# Redesigning a minibinder against a YCII-related protein

The target is a YCII-related domain-containing protein from Intrasporangiaceae.

Target sequence: MSTDRPPGAPARFDVRTVVYLRRGTNPPDLPEDESTALHHAHLAHLADLANRGIIVANGPLLDKSDETIRGMSIWSVDPVEARRLAEQDPAVRAGRFRVDVARWAVASGRIAFPEHAGPVGSEVAFEDL

Starting binder: MKNLTPRQRKLFLKFYDLKHDIRNELEIAMANAMPSLSPGQRKELKRAFREFMRALRDFHREEVEAFR

The predicted pose of the binder on its target:
């Protein structure tokens, strides 16, 4: 019966909040000096969250098939809090980026997460997915 | 850029996405090169990068405005 865990399936999952940044719907066409300043403000926002342990990993996505995708980050807070903080980003407020938030379930023990990750990093049994 | 036709807007966004990808690839390459450069070489590289991105923006705008 299909109610049993398939052979080879993970017994448990670590669950983390993931934030994707995508191109905004109507992105501003800023002069280069203004564009650079907005980019630096964006990076300062991310650096602050990283220094506070809220963003635990962050980077641009390269060679993606969906050309609107910009970057991805793993967060230590739940999706509601992550969205609230991500929407404070100057680049999001300016319309350069828009925010997608999801939970990522990864087999326990496959990826090491920092010990300062918030309470959102909980195990989830395969059967409860 | 305001008052674009639907075709101009499609071209604008396609090039906008391409510029983003170019900037990322160049920034990664520059970050990897910086430890090997003198302070003067770093300054020159940053200036050249800034000038290239400005020219790329100008080209983008010219192409979209010329597209009919």
């Amino acid at each position: 019966m299909s109610t049993d865990r398939p052979p080879g399936a993970p017994a448990r999952f670590d669950v983390r909040t993931v934030v994707y940044l995508r191109r905004g719907t109507n992105p501003p066409d800023l002069p280069e000096d203004e564009s650079t300043a907005l980019h630096h403000a964006h990076l300062a926002h991310l650096a602050d969250l990283a220094n506070r342990g809220i963003i635990v990993a962050n980077g641009p996505l390269l060679d993606k098939s969906d050309e609107t995708i910009r970057g991805m980050s793993i967060w230590s807070v739940d999706p509601v809090e992550a969205r609230r903080l991500a929407e404070q980003d100057p680049a999001v407020r300016a319309g350069r980026f828009r925010v997608d938030v999801a939970r990522w379930a990864v087999a326990s023990g496959r990826i090491a997460f920092p010990e300062h990750a918030g309470p959102v990093g909980s195990e989830v049994a395969f059967e409860d997915l | 850029m305001k008052n674009l036709t639907p075709r101009q807007r499609k071209l604008f966004l396609k090039f906008y996405d391409l510029k983003h990808d170019i900037r990322n690839e160049l920034e990664i390459a520059m970050a990897n090169a910086m430890p090997s450069l003198s302070p003067g070489q770093r300054k020159e590289l940053k200036r050249a990068f800034r000038e290239f991105m400005r020219a790329l923006r100008d080209f983008h705008r010219e192409e979209v405005e010329a597209f009919r």

Every structure and binding effect described here comes from computational prediction, not from measurement.

## M1L+F49Y

M1L+F49Y leaves predicted affinity essentially unchanged, so the starting design remains the reference. At the binder's N-terminus, M1 only grazes target D29, and L1 finds no lasting partner. Y49, in helix 2, reaches target L129, but with no net benefit.

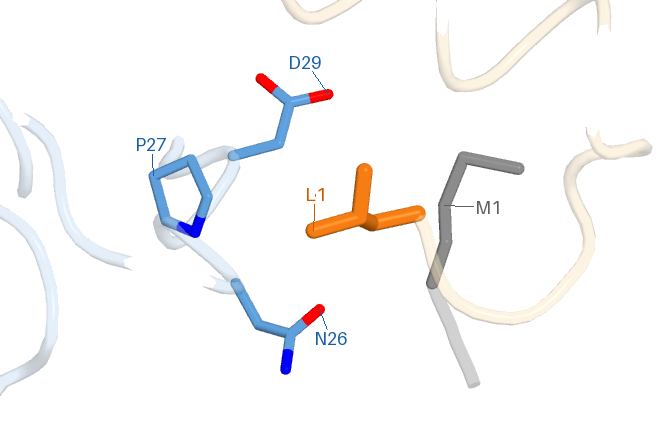
M1L near target N26, P27 and D29, with the old side chain gray, the new one orange and target residues blue. Throughout, dashed lines are the polar contacts of just the one model drawn; the text follows the consensus of the predictions, so the two can differ.

## L13M+R23V

This pair gives a predicted loss. In the reference's helix 1, L13 rests against target R23 and P27, while the binder's own R23 forms a salt bridge with target E32. Valine cannot make that bridge, but the variant is placed too uncertainly to say which change matters.

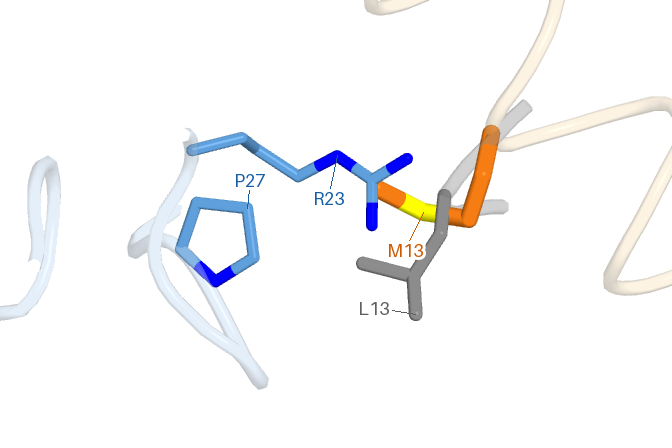
L13M beside target R23 and P27.

## L13Y+Y16R

L13Y+Y16R is expected to reduce affinity sharply, and no reliable binding mode emerges. Binder L13 and Y16 sit a helical turn apart and share target R23 and P27. Tyrosine may crowd position 13, while arginine at 16 would replace a packing ring with a positive charge beside a target arginine.

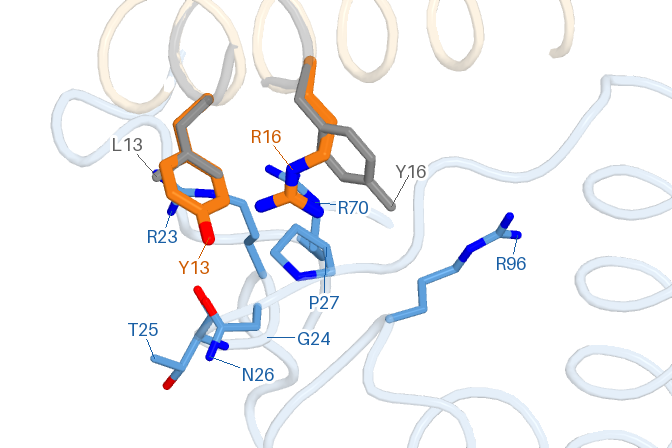
L13Y+Y16R laid onto the earlier pose, near target R23, P27, R70 and R96.

## L13Y+I28N

L13Y+I28N brings a large predicted loss, with the binder's position unresolved. Besides enlarging residue 13, it puts a polar amide where binder I28 makes a hydrophobic contact with target L62. Either could be costly.

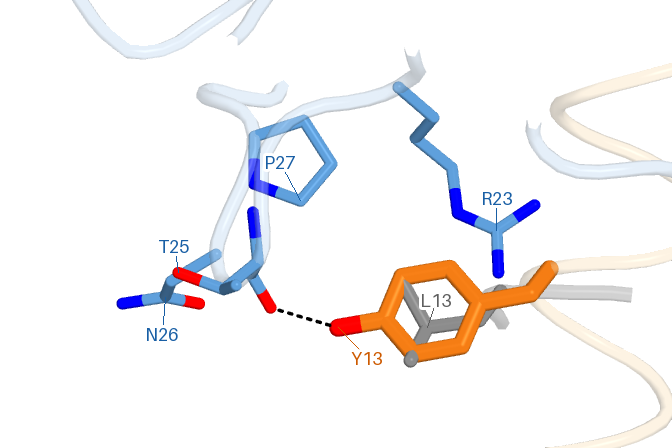
L13Y with target R23, T25, N26 and P27.

## R9E+L13F+M53W+R54F

Together these changes produce a large predicted loss. In the reference, binder R9 hydrogen-bonds to target N26 and the T25 backbone, while in helix 2, M53 lies against target E32 and R54 pairs with target D33. The variant removes both arginines and adds bulk at 13 and 53. It yields no trustworthy complex, so the causes cannot be separated.

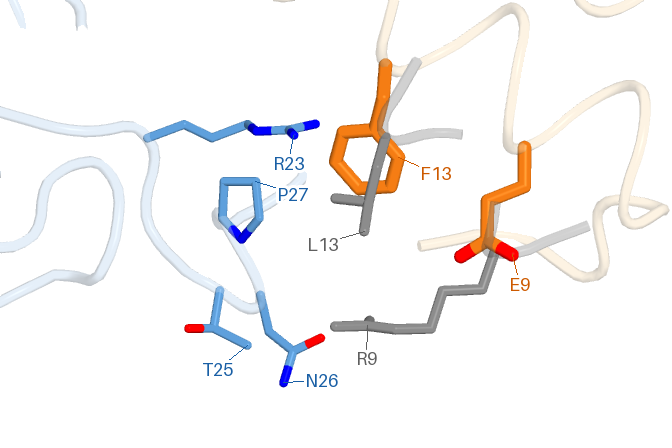
R9E and L13F near target R23, T25, N26 and P27.

## M1L+H20D+E25R+R57H

This variant is expected to enhance affinity and becomes the reference. Binder H20 simply lies against target R70, whereas D20 adds a salt bridge. Binder E25 sits unfavorably close to target D63; R25 turns that repulsion into an ion pair and also packs against target L62.

In helix 2, H57 gives up the arginine's bridge to target D29 but hydrogen-bonds to the backbone of target L30 and E32. L1 still only brushes target D29. Better charge matching is a plausible explanation, though no change is tested alone.

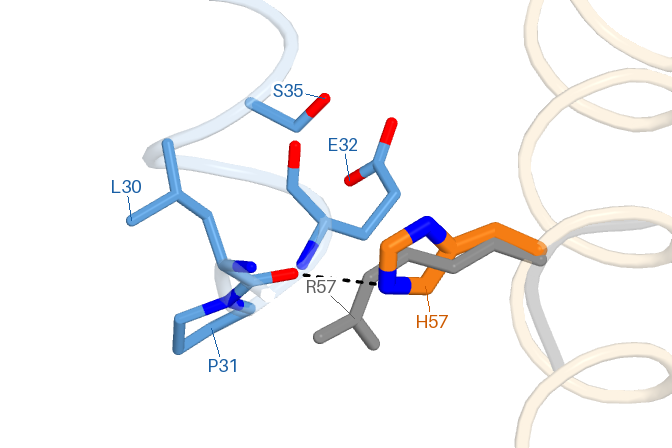
R57H near target L30, P31, E32 and S35, with the old binder laid onto the new pose.

## L13N+K46E

The result of L13N+K46E is a predicted loss. Binder N13 still touches target R23 but leaves P27, whose ring probably prefers leucine's nonpolar surface. In helix 2, K46 lies against target D128, and E46 drops that contact, as might be expected between two acids.

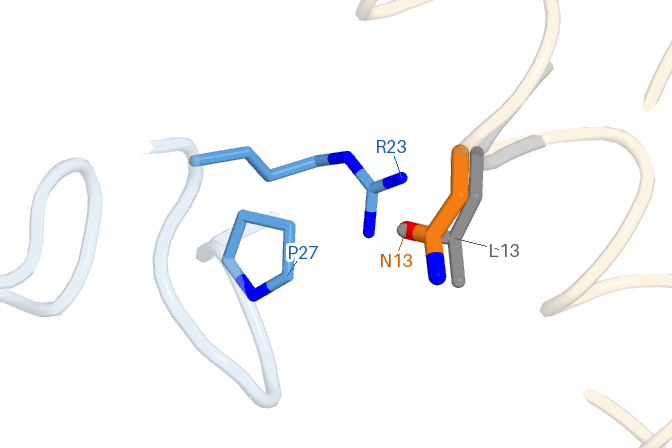
L13N beside target R23 and P27.

## N24I+E27V+I28L

These helix 1 changes are expected to reduce affinity greatly. In the reference, binder N24 contacts target P60, I28 contacts target L62, and E27 hydrogen-bonds to target H39 while touching L129. Valine cannot keep that hydrogen bond, but without a dependable pose the explanation remains open.

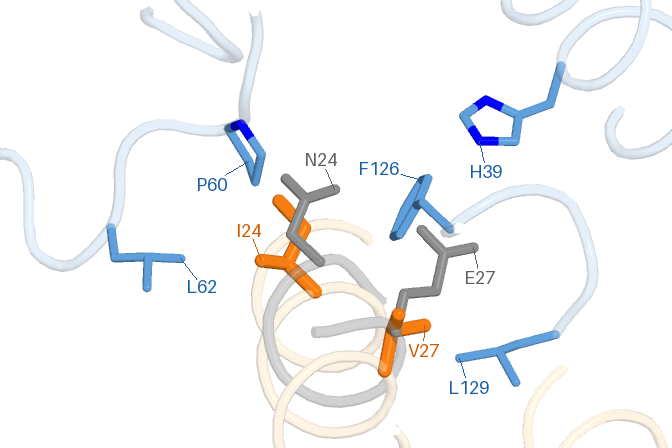
N24I and E27V among target H39, P60, L62, F126 and L129.

## R23N+E27R

Predicted affinity holds about level with R23N+E27R, and the reference stays. Both binder positions let go of target H39: N23 has no stable partner, and R27 lies against target F126 and L129. Either the H39 contacts are dispensable, or the new packing, including binder M30 on target F126, compensates.

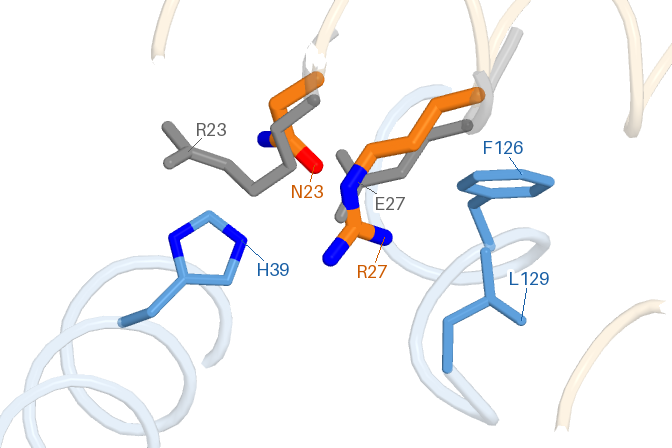
R23N and E27R near target H39, F126 and L129.

## N24D+H60Y

N24D+H60Y gives a predicted gain and is carried forward. Binder D24 keeps the asparagine's contact with target P60 and adds a salt bridge to target R70. Nearby, binder D20 now also pairs with target R96, D21 regains a bridge to target K64, and Y16 hydrogen-bonds to the target's P28 backbone. Binder position 60 makes no lasting contact before or after, so the added acid is the likelier contributor.

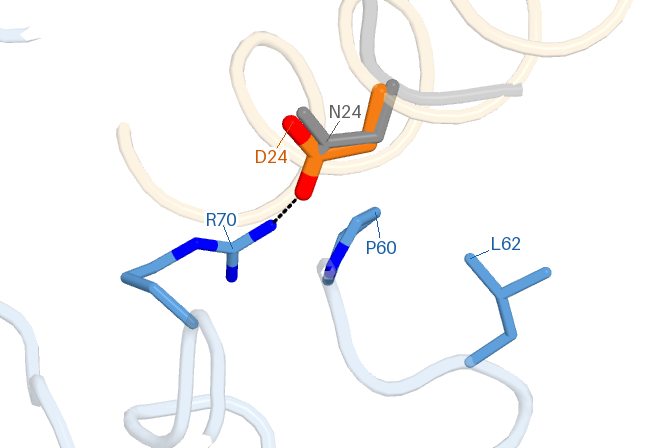
N24D with target P60, L62 and R70.

## K19Y+N32Q+F59K

With K19Y+N32Q+F59K comes a predicted gain, and this variant becomes the reference. Binder K19 only skims target S35, and none of the new side chains engages the target consistently. Binder Y16 picks up packing against target R96, while E27 and M30 leave target L129. The contacts do not clearly explain the gain.

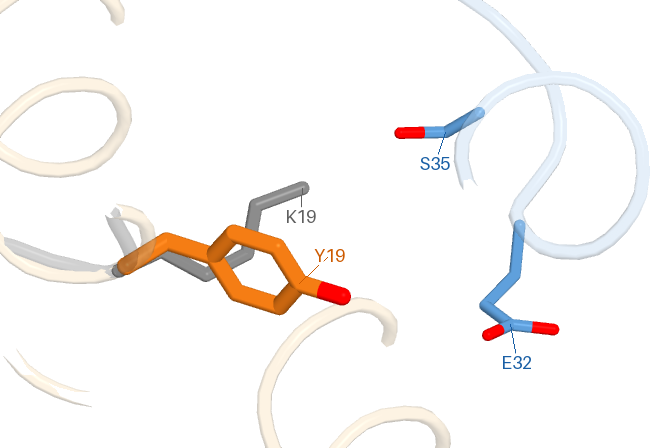
K19Y near target E32 and S35.

## F12W+F15Y

F12W+F15Y is expected to enhance affinity, and both changes are kept in the reference. In helix 1, F12 touches only target D29, whereas the broader indole of W12 also covers target P27. Aromatic rings pack well against proline, making this the probable source of the gain. Binder position 15 stays out of the interface with either residue.

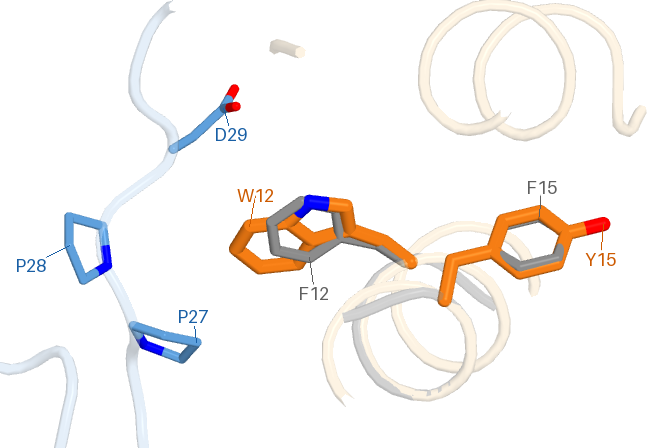
F12W and F15Y near target P27, P28 and D29, with the old binder laid onto the new pose.

## L1Y+D20Y+R23Y

These tyrosines cause a large predicted loss, and the binder shifts on the target. Binder Y20 still lies against target R70 but cannot make the aspartate's bridges to R70 and R96, probably a major cost. Y1 loses the leucine's packing and backbone hydrogen bond with target D29. Binder Y23 keeps a hydrogen bond to target H39, but Y16 leaves target P28 and R96.

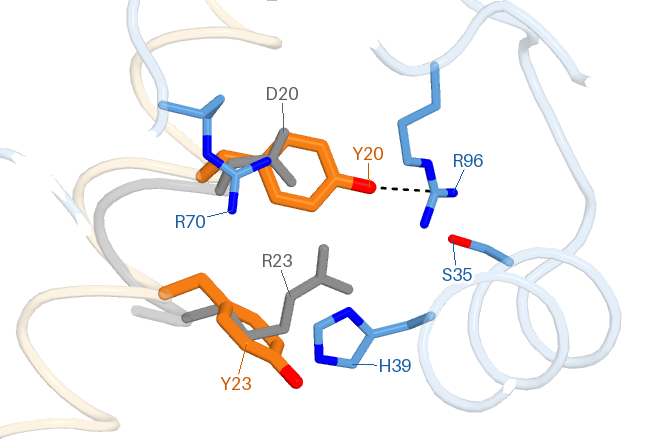
D20Y and R23Y with target S35, H39, R70 and R96.

## W12T+D17A

Affinity is expected to fall steeply with W12T+D17A. The small binder T12 loses the tryptophan's hold on target P27 and D29. In the same helix, A17 still touches target R23 but lacks the aspartate's salt bridge, and binder L13 and Y16 both come off that arginine. Removing the like charge near target E67 evidently does not compensate.

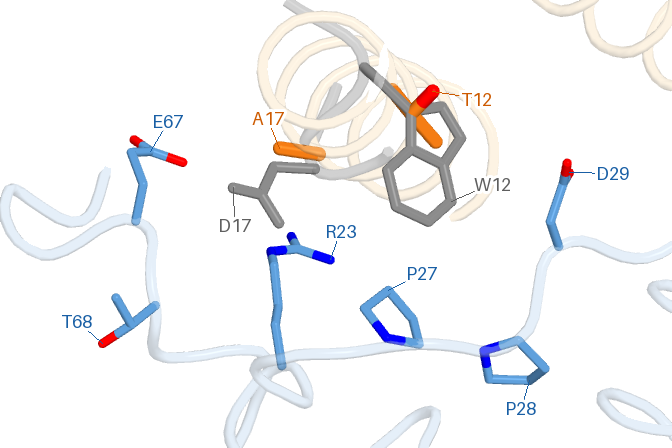
W12T and D17A near target R23, P27, D29 and E67.

## L1M+W12Y+D24N+R25E

This combination gives a large predicted loss. Binder M1 keeps the leucine's contacts with target D29, and N24 stays on target P60. Y12 trades the indole's packing on target P27 for hydrogen bonds to the backbone of P27 and P28. Binder E25 abandons target L62 and restores the repulsion with D63. That charge reversal is the clearest suspect, although the smaller ring and the neutralized position 24 may contribute.

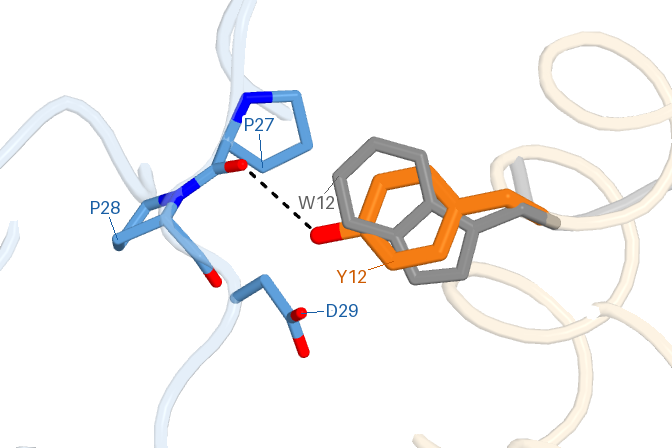
W12Y beside target P27, P28 and D29.

## D17N+M34F

D17N+M34F is expected to reduce affinity substantially. Binder N17 keeps nearly the aspartate's shape but loses the salt bridge to target R23, and binder L13 and Y16 again disengage from that arginine. Neither a new bridge to it from binder D21 nor F34 reaching target L129 makes up the difference. Together with the alanine variant, this suggests that D17 holds target R23 where its neighbors can pack on it.

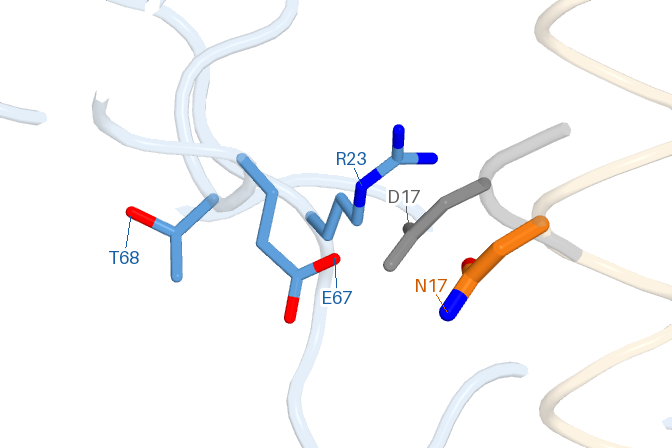
D17N with target R23, E67 and T68.

## D21F+D24T

A predicted loss follows from D21F+D24T. Binder F21 gives up the aspartate's bridge to target K64 and finds no replacement. T24 retains target P60, but binder Y16 and D20 lose target R96. This stretch of helix 1 seems to need its negative charge against the target's basic residues.

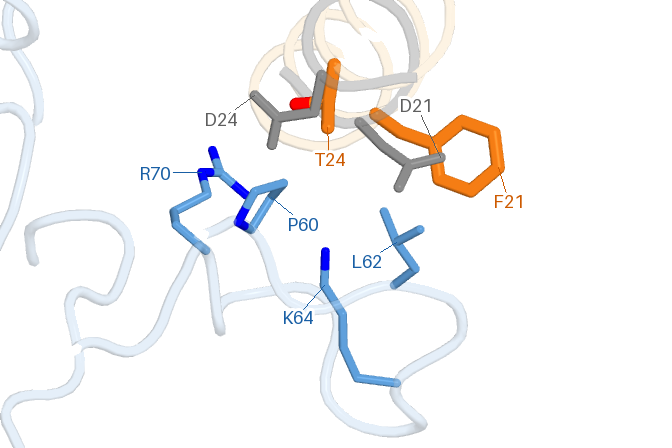
D21F and D24T near target P60, L62, K64 and R70.

## L13F+R23Y+R54K

L13F+R23Y+R54K produces a large predicted loss and no convincing docking arrangement. It puts rings where binder L13 meets target R23 and P27 and where binder R23 meets target H39. It also shortens binder R54, which in the reference pairs with target E32. Aromatics at 13 or 23 accompany large predicted losses wherever tried, hinting at poor fit, but are never isolated.

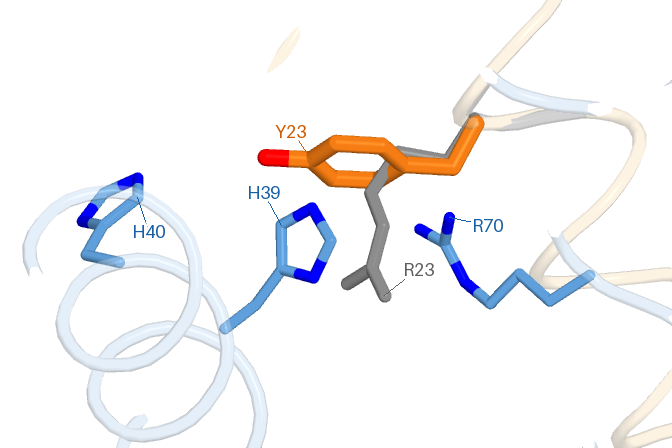
R23Y near target H39, H40 and R70.

## The final design

The best design overall is the reference reached with F12W+F15Y. It has a confidently modelled interface and a large predicted gain over the start, and carries M1L+F12W+F15Y+K19Y+H20D+N24D+E25R+N32Q+R57H+F59K+H60Y.

Final binder: LKNLTPRQRKLWLKYYDLYDDIRDRLEIAMAQAMPSLSPGQRKELKRAFREFMRALHDKYREEVEAFR

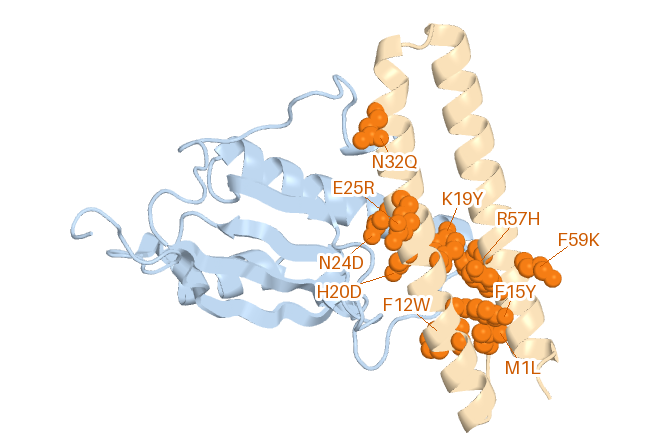
The final complex, with the target pale blue, the binder pale orange and side chains that differ from the start as orange spheres.

## What this target wants

The predictions favor a binder whose first helix covers target P27 with tryptophan at 12, leucine at 13 and tyrosine at 16, the last two also resting on target R23. Further along, they favor matched charges: binder D17 for target R23, D20 for target R70 and R96, D21 for target K64, and R25 for target D63. Binder D24 and the hydrophobic I28 cover the target's P60 and L62 patch. Helix 2 meets the target's acidic 29–32 segment through R54, H57 and R61, combining positive charge with backbone hydrogen bonding.

The predictions disfavor shrinking binder residue 12, replacing L13, removing the aspartates at 17, 20, 21 or 24, and placing a ring at 23 or an acid at 25. Extra packing on target L129 shows no clear benefit. Because every variant combines changes, these preferences for individual positions remain inferences.